# Reading a Greasy Patch with One Acid: A Nanobody against an EthD Family Reductase

The target is a bacterial EthD family reductase. The site is a chemical puzzle: helix residues M71, P74, I77, V83 and A84 and strand residues V90 and I92 offer mostly greasy surface, while E81 places a negative charge among them. A binder has to cover the grease without leaving the acid unanswered. Which side chains, in which places, manage both?

Everything here is computed, not measured: the structures come from a model, and so do the verdicts on binding.

Target sequence: MATTVVLYDRPDDPEKFDEYYFRVHVPLAGRIPGLTRFVVSDGPVSTTGSTPYHLVAELAFDSAEAMRAGMSSPEGIAATEDVANFAQGVTILTFDERVIQRPTDQSRTE

The binder is a nanobody, a single antibody domain that makes contact through three loops, CDR1 to CDR3. Residues are numbered sequentially along each chain.

Starting nanobody: DVQLQESGGGLVQAGGSLRLSCAASGSISSLLSVGWWRQAPGKEREFVARIFLFGGKILADSVKGRFTISIDSAENTLALQMNRLKPEDTAVYYCFARLIKKYWGQGTQVTVSS

In the starting model, the binder's L32 (CDR1) rests against the target's T80. In CDR2, R50 forms a salt bridge with E81, F52 covers I77 and E81, L53 meets I92, F54 reaches M71 and T94, and I58 touches I77. In CDR3, I100 sits on A87. This design is the first current lead.

## 1. L32F + L99Y

What happens when two leucines, one in CDR1 and one in CDR3, both become aromatic?

The pair is expected to help, and it becomes the current lead. L32 met only T80, whereas F32 also covers V83 and V90. L99 merely grazed V90; Y99 packs against it and hydrogen-bonds to its backbone. I58 loses its contact with I77. The larger aromatic surface probably suits this greasy area, though the two substitutions are not separated.

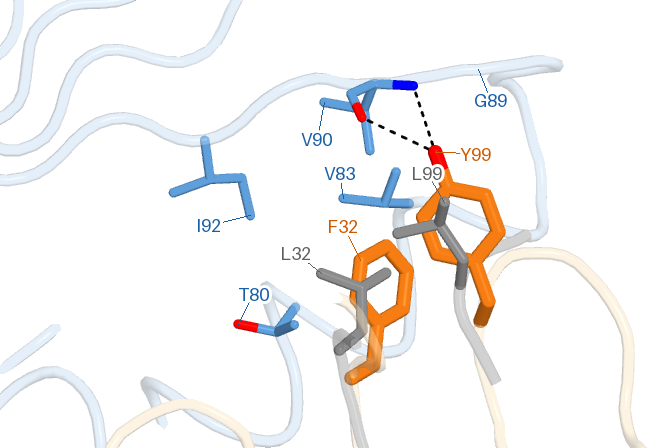
Close-up of L32F + L99Y, old side chains gray, new ones orange, and target residues T80, V83, G89, V90 and I92 blue. The close-ups each come from a single predicted structure, whose polar contacts are dashed; the text goes by what most predictions agree on, which may be fewer bonds.

## 2. F32K

Could CDR1 carry a long, positively charged side chain at position 32 instead of a flat aromatic one?

F32K is expected to hurt badly, so the current lead stays. F32 lies against T80, V83 and V90; with K32 the model finds no placement it trusts, leaving no new contacts to read. A likely reason is that a charged lysine is a poor match for two valines.

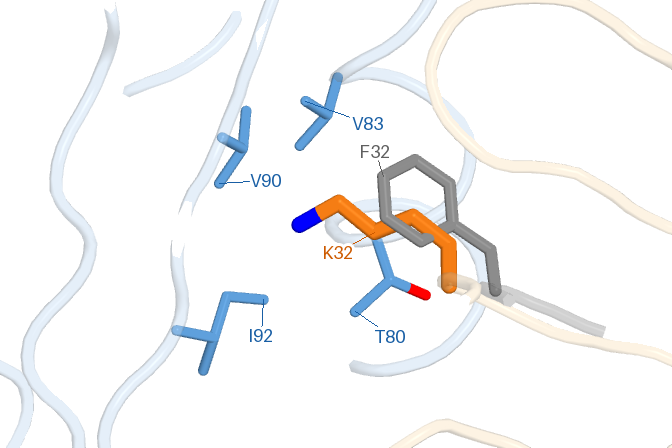
Close-up of F32K with target residues T80, V83, V90 and I92.

## 3. F32A

Suppose position 32 stays nonpolar but shrinks to a single methyl group. Is that enough?

This candidate is expected to be much worse, and the lead is kept. The contacts of F32 with T80, V83 and V90 have no dependable replacement, because the pose with A32 is itself uncertain. Alanine is probably too small to cover what phenylalanine covers.

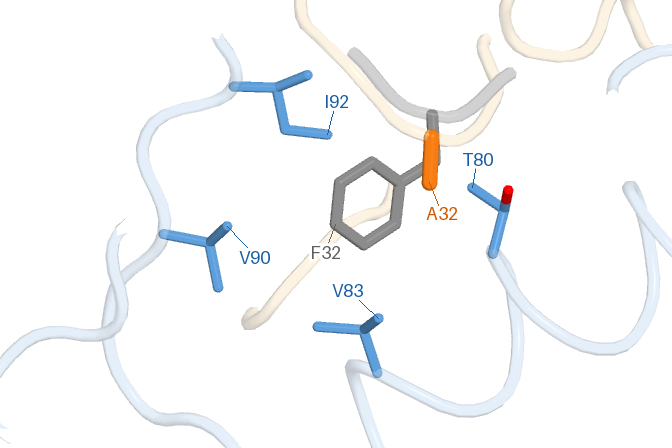
Close-up of F32A with target residues T80, V83, V90 and I92.

## 4. G56Q

G56 sits in CDR2 and has no side chain. What does a long, polar glutamine do there?

G56Q is expected to hurt, and the lead does not change. G56 only brushes S72; Q56 brushes S72 and I77, without firm contact to either. The contacts alone do not explain the loss.

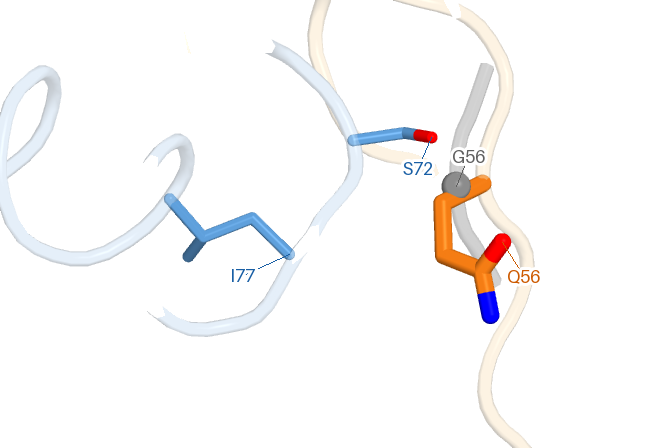
Close-up of G56Q with target residues S72 and I77.

## 5. F52G

Also in CDR2, what if the whole aromatic ring of F52 is removed?

F52G is expected to help, and the new candidate becomes the current lead. The direct contact shrinks, since F52 packs on I77 and G52 only skims it. Elsewhere, S33 now hydrogen-bonds to E81 and rests against it, and F32 reaches A84. Perhaps the smaller residue leaves room for S33 to approach the acid.

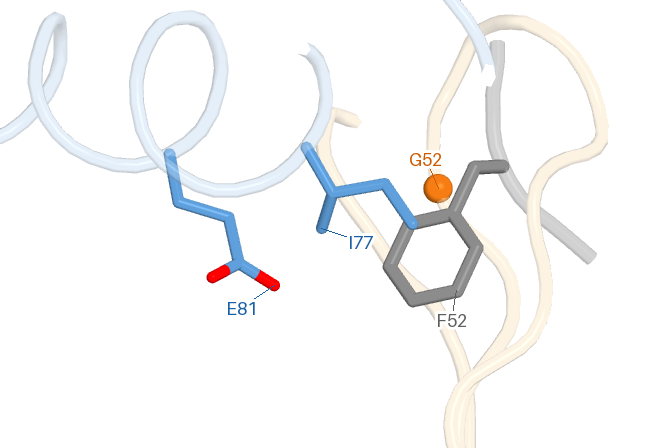
Close-up of F52G with target residues I77 and E81.

## 6. G52Y + G56A

Can a different aromatic, tyrosine, serve at position 52 when G56 gains a methyl group as well?

The pair is expected to make almost no difference, so the lead is retained. Y52 packs on I77, A56 rests on S72, and the backbone of F54 hydrogen-bonds to S72. In exchange, S33 loses both its contacts with E81, and F32 loses A84. These gains and losses may roughly cancel.

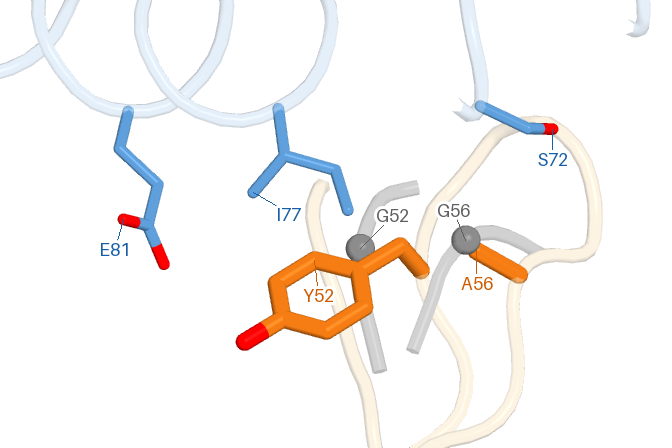
Close-up of G52Y + G56A with target residues S72, I77 and E81.

## 7. G56A

What does the methyl group at position 56 do by itself, with G52 left in place?

G56A is expected to hurt severely; the lead stands. G56 had only light contact with S72 and I77, and the model gives no reliable pose for A56. Since so little contact was at stake, one possibility is that glycine allows a loop shape that alanine resists. The contacts cannot confirm it.

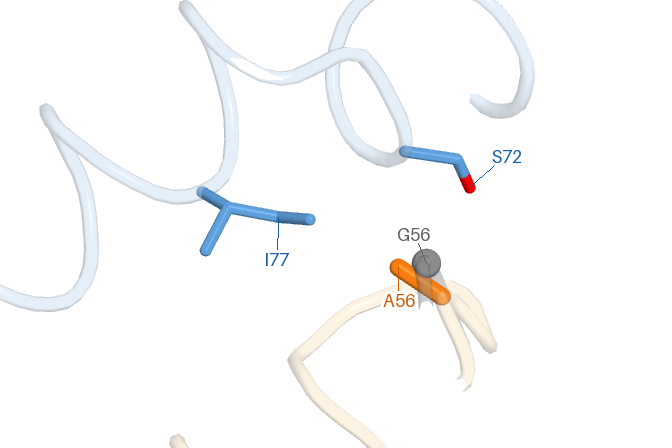
Close-up of G56A with target residues S72 and I77.

## 8. F32I

Isoleucine is greasy and bulkier than alanine, but not aromatic. Can it stand in for F32?

F32I is expected to hurt, though less than F32K or F32A, and the lead remains. F32 covers T80, V83, A84 and V90; I32 keeps V83 and adds E81 but gives up the rest. F54 gains T80 and loses S72, while L53 loses T80. Isoleucine probably offers too little surface to span the same patch.

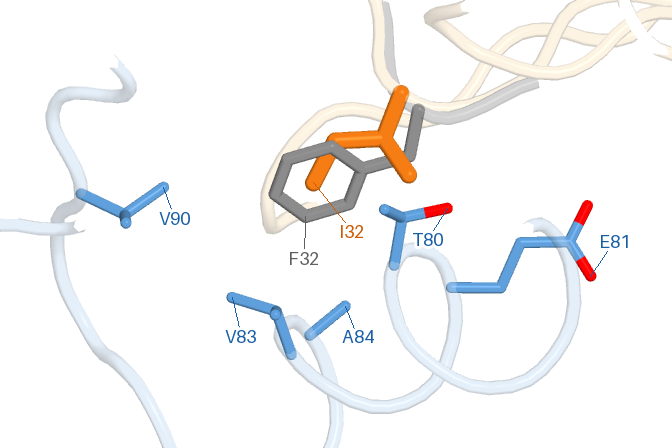
Close-up of F32I with target residues T80, E81, V83, A84 and V90.

## 9. I58E

At the far end of CDR2, how does a negatively charged side chain compare with greasy I58?

I58E is expected to hurt a great deal, and the lead is unchanged. I58 packs on I77. E58 still does, and it also touches P74, while R50 gains contact with I77. More contact, then, but probably of the wrong kind: a charged group pressed against nonpolar neighbors.

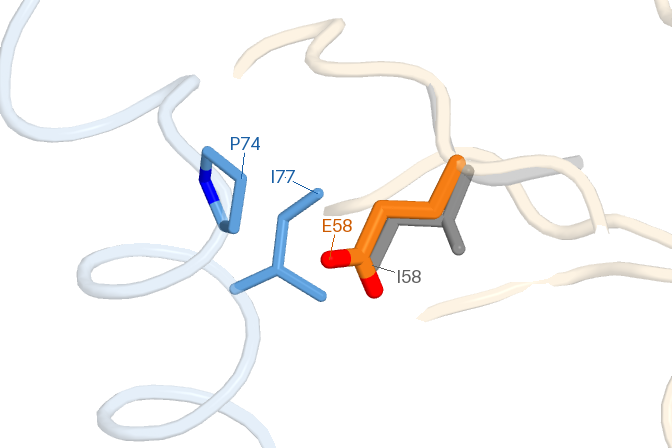
Close-up of I58E with target residues P74 and I77.

## 10. G56A + I58E

What if the glutamate at 58 is joined by alanine at 56?

The combination is expected to be far worse than the lead, which stays. I58 had packed on I77 and G56 had grazed S72 and I77, but neither new residue gets a trustworthy position. Each substitution has the same verdict alone, so the pair shows no sign of rescue.

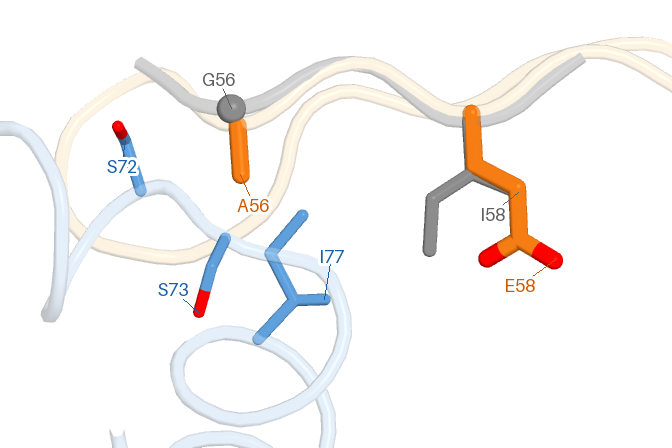
Close-up of G56A + I58E, the variant laid onto the earlier design's pose, with target residues S72, S73 and I77.

## 11. K57I + I58E

Here the greasy residue shifts one place along CDR2: K57 becomes isoleucine while I58 becomes glutamate. Does the swap work?

It is expected to hurt strongly, and the lead holds. K57 barely met I77, and I57 adds only a light touch on S72. E58 sits against P74 and I77, as it did in I58E alone. Grease at 57 apparently does not make up for charge at 58.

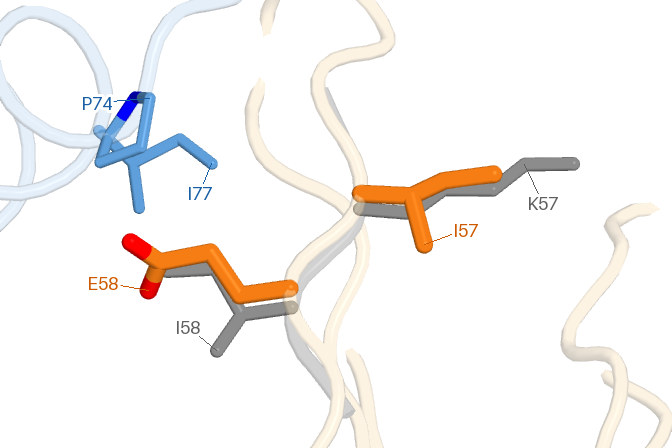
Close-up of K57I + I58E with target residues P74 and I77.

## 12. I28L + G52Y

How does Y52 fare beside a mild CDR1 change from isoleucine to leucine?

This candidate is expected to be worse, so the lead is kept. Neither I28 nor L28 has steady contact with the target. Y52 packs on I77, but S33 loses its hydrogen bond and packing with E81, and F32 loses A84. The lost contacts to E81 may matter more than the gain on I77.

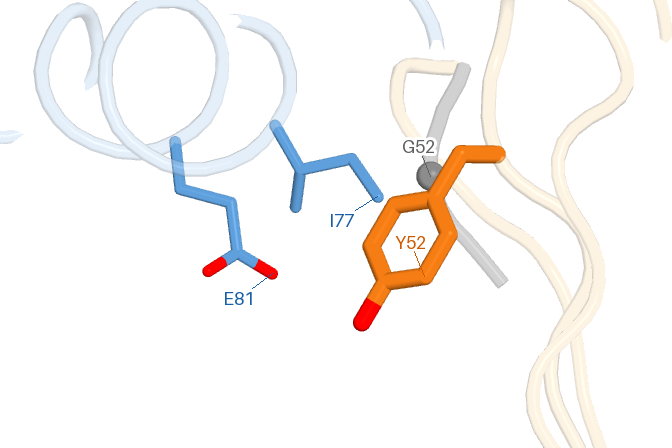
Close-up of G52Y with target residues I77 and E81.

## 13. G52Y + R98Q

Now Y52 is paired with a CDR3 change that replaces positively charged R98 with neutral glutamine. What follows?

The pair is expected to hurt, and the lead stays put. Y52 packs on I77 and E81 and hydrogen-bonds to E81, yet S33 loses both its contacts with that acid and F32 loses A84. R98 grazed A84 and N85; Q98 grazes only A84. Y52 seems to replace S33 at E81 rather than add to it.

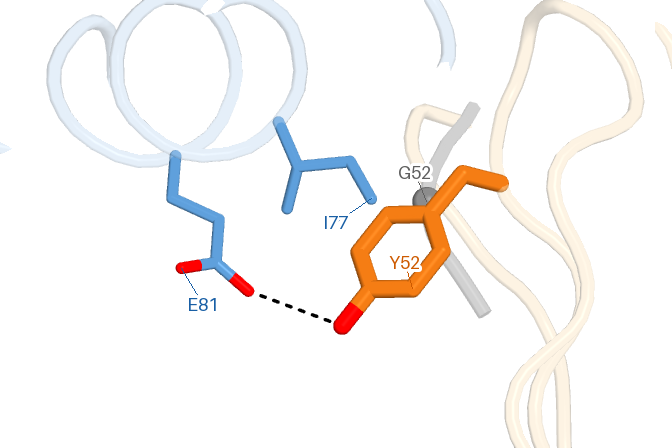
Close-up of G52Y with target residues I77 and E81.

## 14. G56A + R98Q

Does the same CDR3 glutamine change the picture for alanine at 56?

The candidate is expected to do far worse, and the lead survives. The faint contacts of G56 with S72 and I77, and of R98 with A84 and N85, give way to a pose too uncertain to interpret. G56A alone had the same verdict, so Q98 offers no visible remedy.

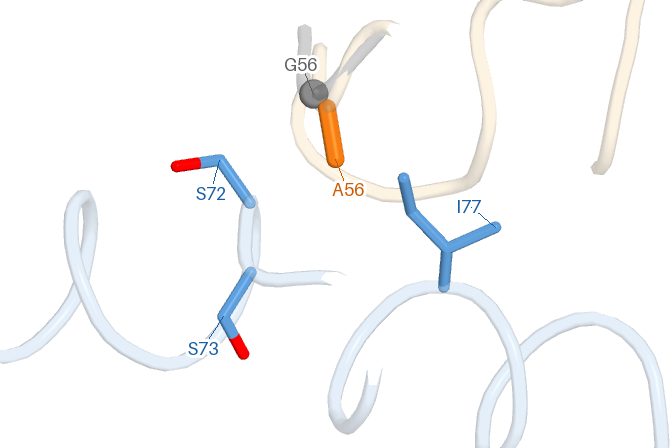
Close-up of G56A, the variant laid onto the earlier design's pose, with target residues S72, S73 and I77.

## 15. R50K + R98Q

Two arginines change here: R50 in CDR2 keeps its charge as lysine, and R98 in CDR3 loses its charge. How do they do together?

The pair is expected to help, and it becomes the current lead. K50 keeps the salt bridge to E81 but not the packing that R50 had. Q98 hydrogen-bonds to the backbone of E81, where R98 had only grazed A84 and N85. I58 gains P74, and F32 loses A84. The new hydrogen bond may contribute, but credit cannot be divided.

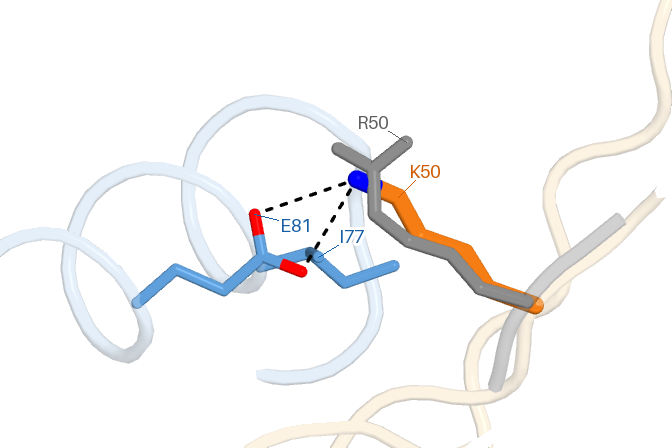
Close-up of R50K with target residues I77 and E81.

## 16. S33P + F54L

What if S33 in CDR1 becomes proline while F54 in CDR2 becomes leucine?

Together they are expected to hurt; the lead stays. P33 still touches E81 but lacks the hydroxyl group of serine, and the hydrogen bond is gone. L54 keeps M71 and gains a backbone hydrogen bond to S72, but no longer packs on S72 or T94. F32 trades V83 and V90 for I92, which L53 also meets. Which substitution costs more is unclear.

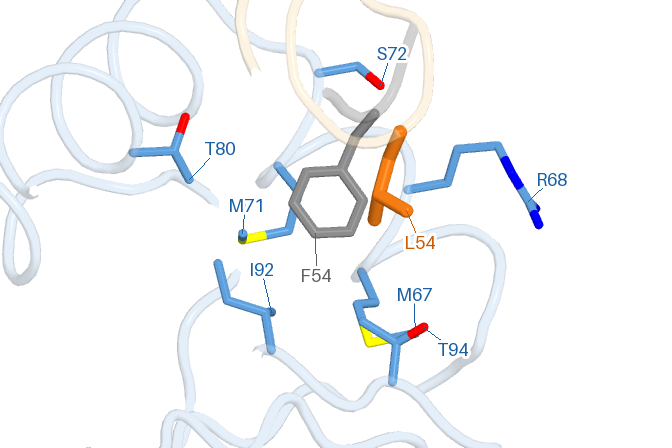
Close-up of F54L with target residues M67, R68, M71, S72, T80, I92 and T94.

## 17. G56A

The current lead now carries K50 and Q98. How does alanine at 56 behave in this setting?

G56A is expected to hurt badly here too, and the lead is unchanged. G56 skims S72 and I77, and A56 has no pose worth reading. The new surroundings do not alter the verdict, which again fits a need for glycine's flexibility without proving it.

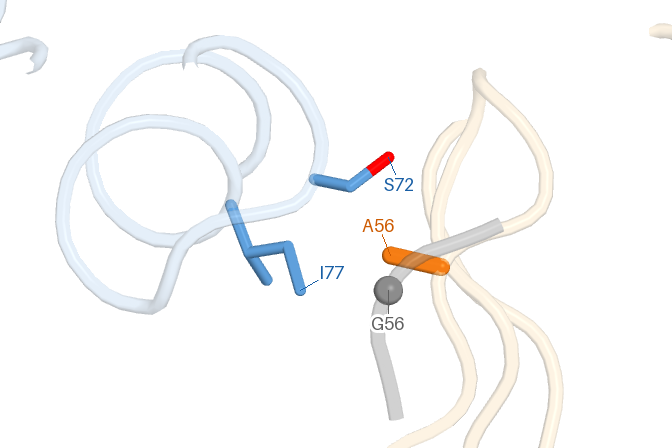
Close-up of G56A with target residues S72 and I77.

## 18. F54W + G56H

Can CDR2 hold two larger rings, tryptophan at 54 and histidine at 56?

The pair is expected to be much worse, and the lead remains. F54 packs on M71, S72 and T94, and G56 grazes S72 and I77; no reliable arrangement replaces them. The added bulk may not fit, but the model cannot say which residue is to blame.

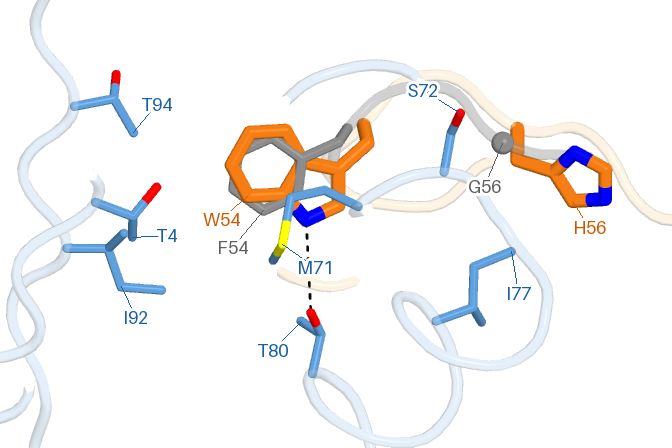
Close-up of F54W + G56H with target residues T4, M71, S72, I77, T80, I92 and T94.

## 19. K50R + I100V

What happens if arginine returns at 50 while I100 in CDR3 is trimmed to valine?

The candidate is expected to hurt severely, so the lead stands. R50 keeps the salt bridge to E81 and adds packing on it. V100 only brushes A84, A87 and Q88, where I100 had packed on Q88, and F32 gains I92. The shorter side chain at 100 may cost contact, but that seems a small change for so large a loss.

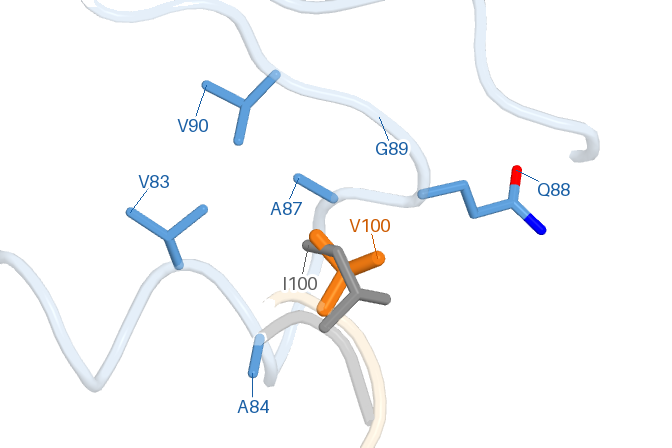
Close-up of I100V with target residues V83, A84, A87, Q88, G89 and V90.

## The design that leads at the end

The overall best is the candidate from R50K + R98Q, which also carries L32F, L99Y and F52G. It is expected to be far better than the starting nanobody, and its modelled interface is confident.

Final nanobody: DVQLQESGGGLVQAGGSLRLSCAASGSISSLFSVGWWRQAPGKEREFVAKIGLFGGKILADSVKGRFTISIDSAENTLALQMNRLKPEDTAVYYCFAQYIKKYWGQGTQVTVSS

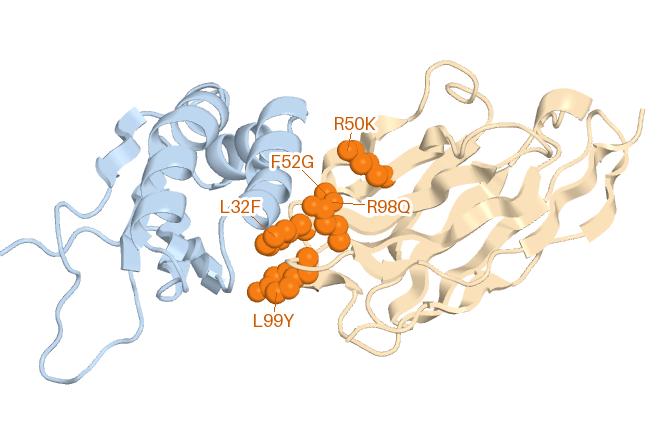
The whole final complex, target pale blue and binder pale orange, with the side chains that differ from the start as orange spheres.

## What this target wants from a binder

The predictions favor a broad aromatic residue at 32, over T80, V83 and V90. Lysine, alanine and isoleucine all fall short there. Y99 adds contact with V90, but it was tried only alongside L32F.

E81 wants polar or positively charged partners. In the final model S33, K50 and Q98 all serve it. K50 and Q98 arrived together, so their shares are unknown, and S33 was changed only together with F54.

In CDR2, small is favored at 52: glycine improves on phenylalanine, and tyrosine, always tested with a partner, never does better than break even. Glycine is also favored at 56. Alanine there is predicted to be very costly by itself in two backgrounds, and was tolerated only beside Y52; glutamine also hurts. Position 58 calls for a greasy side chain against P74 and I77, and glutamate should be avoided. Phenylalanine at 54 and isoleucine at 100 look worth keeping, though their replacements were tested only in pairs.

The broader lesson is that more contact is not always better. E58 touches more of the target than I58 and is still predicted to be far worse, while G52 touches less than F52 and is predicted to be better. What counts is whether the chemistry matches and what the neighboring residues are left free to do.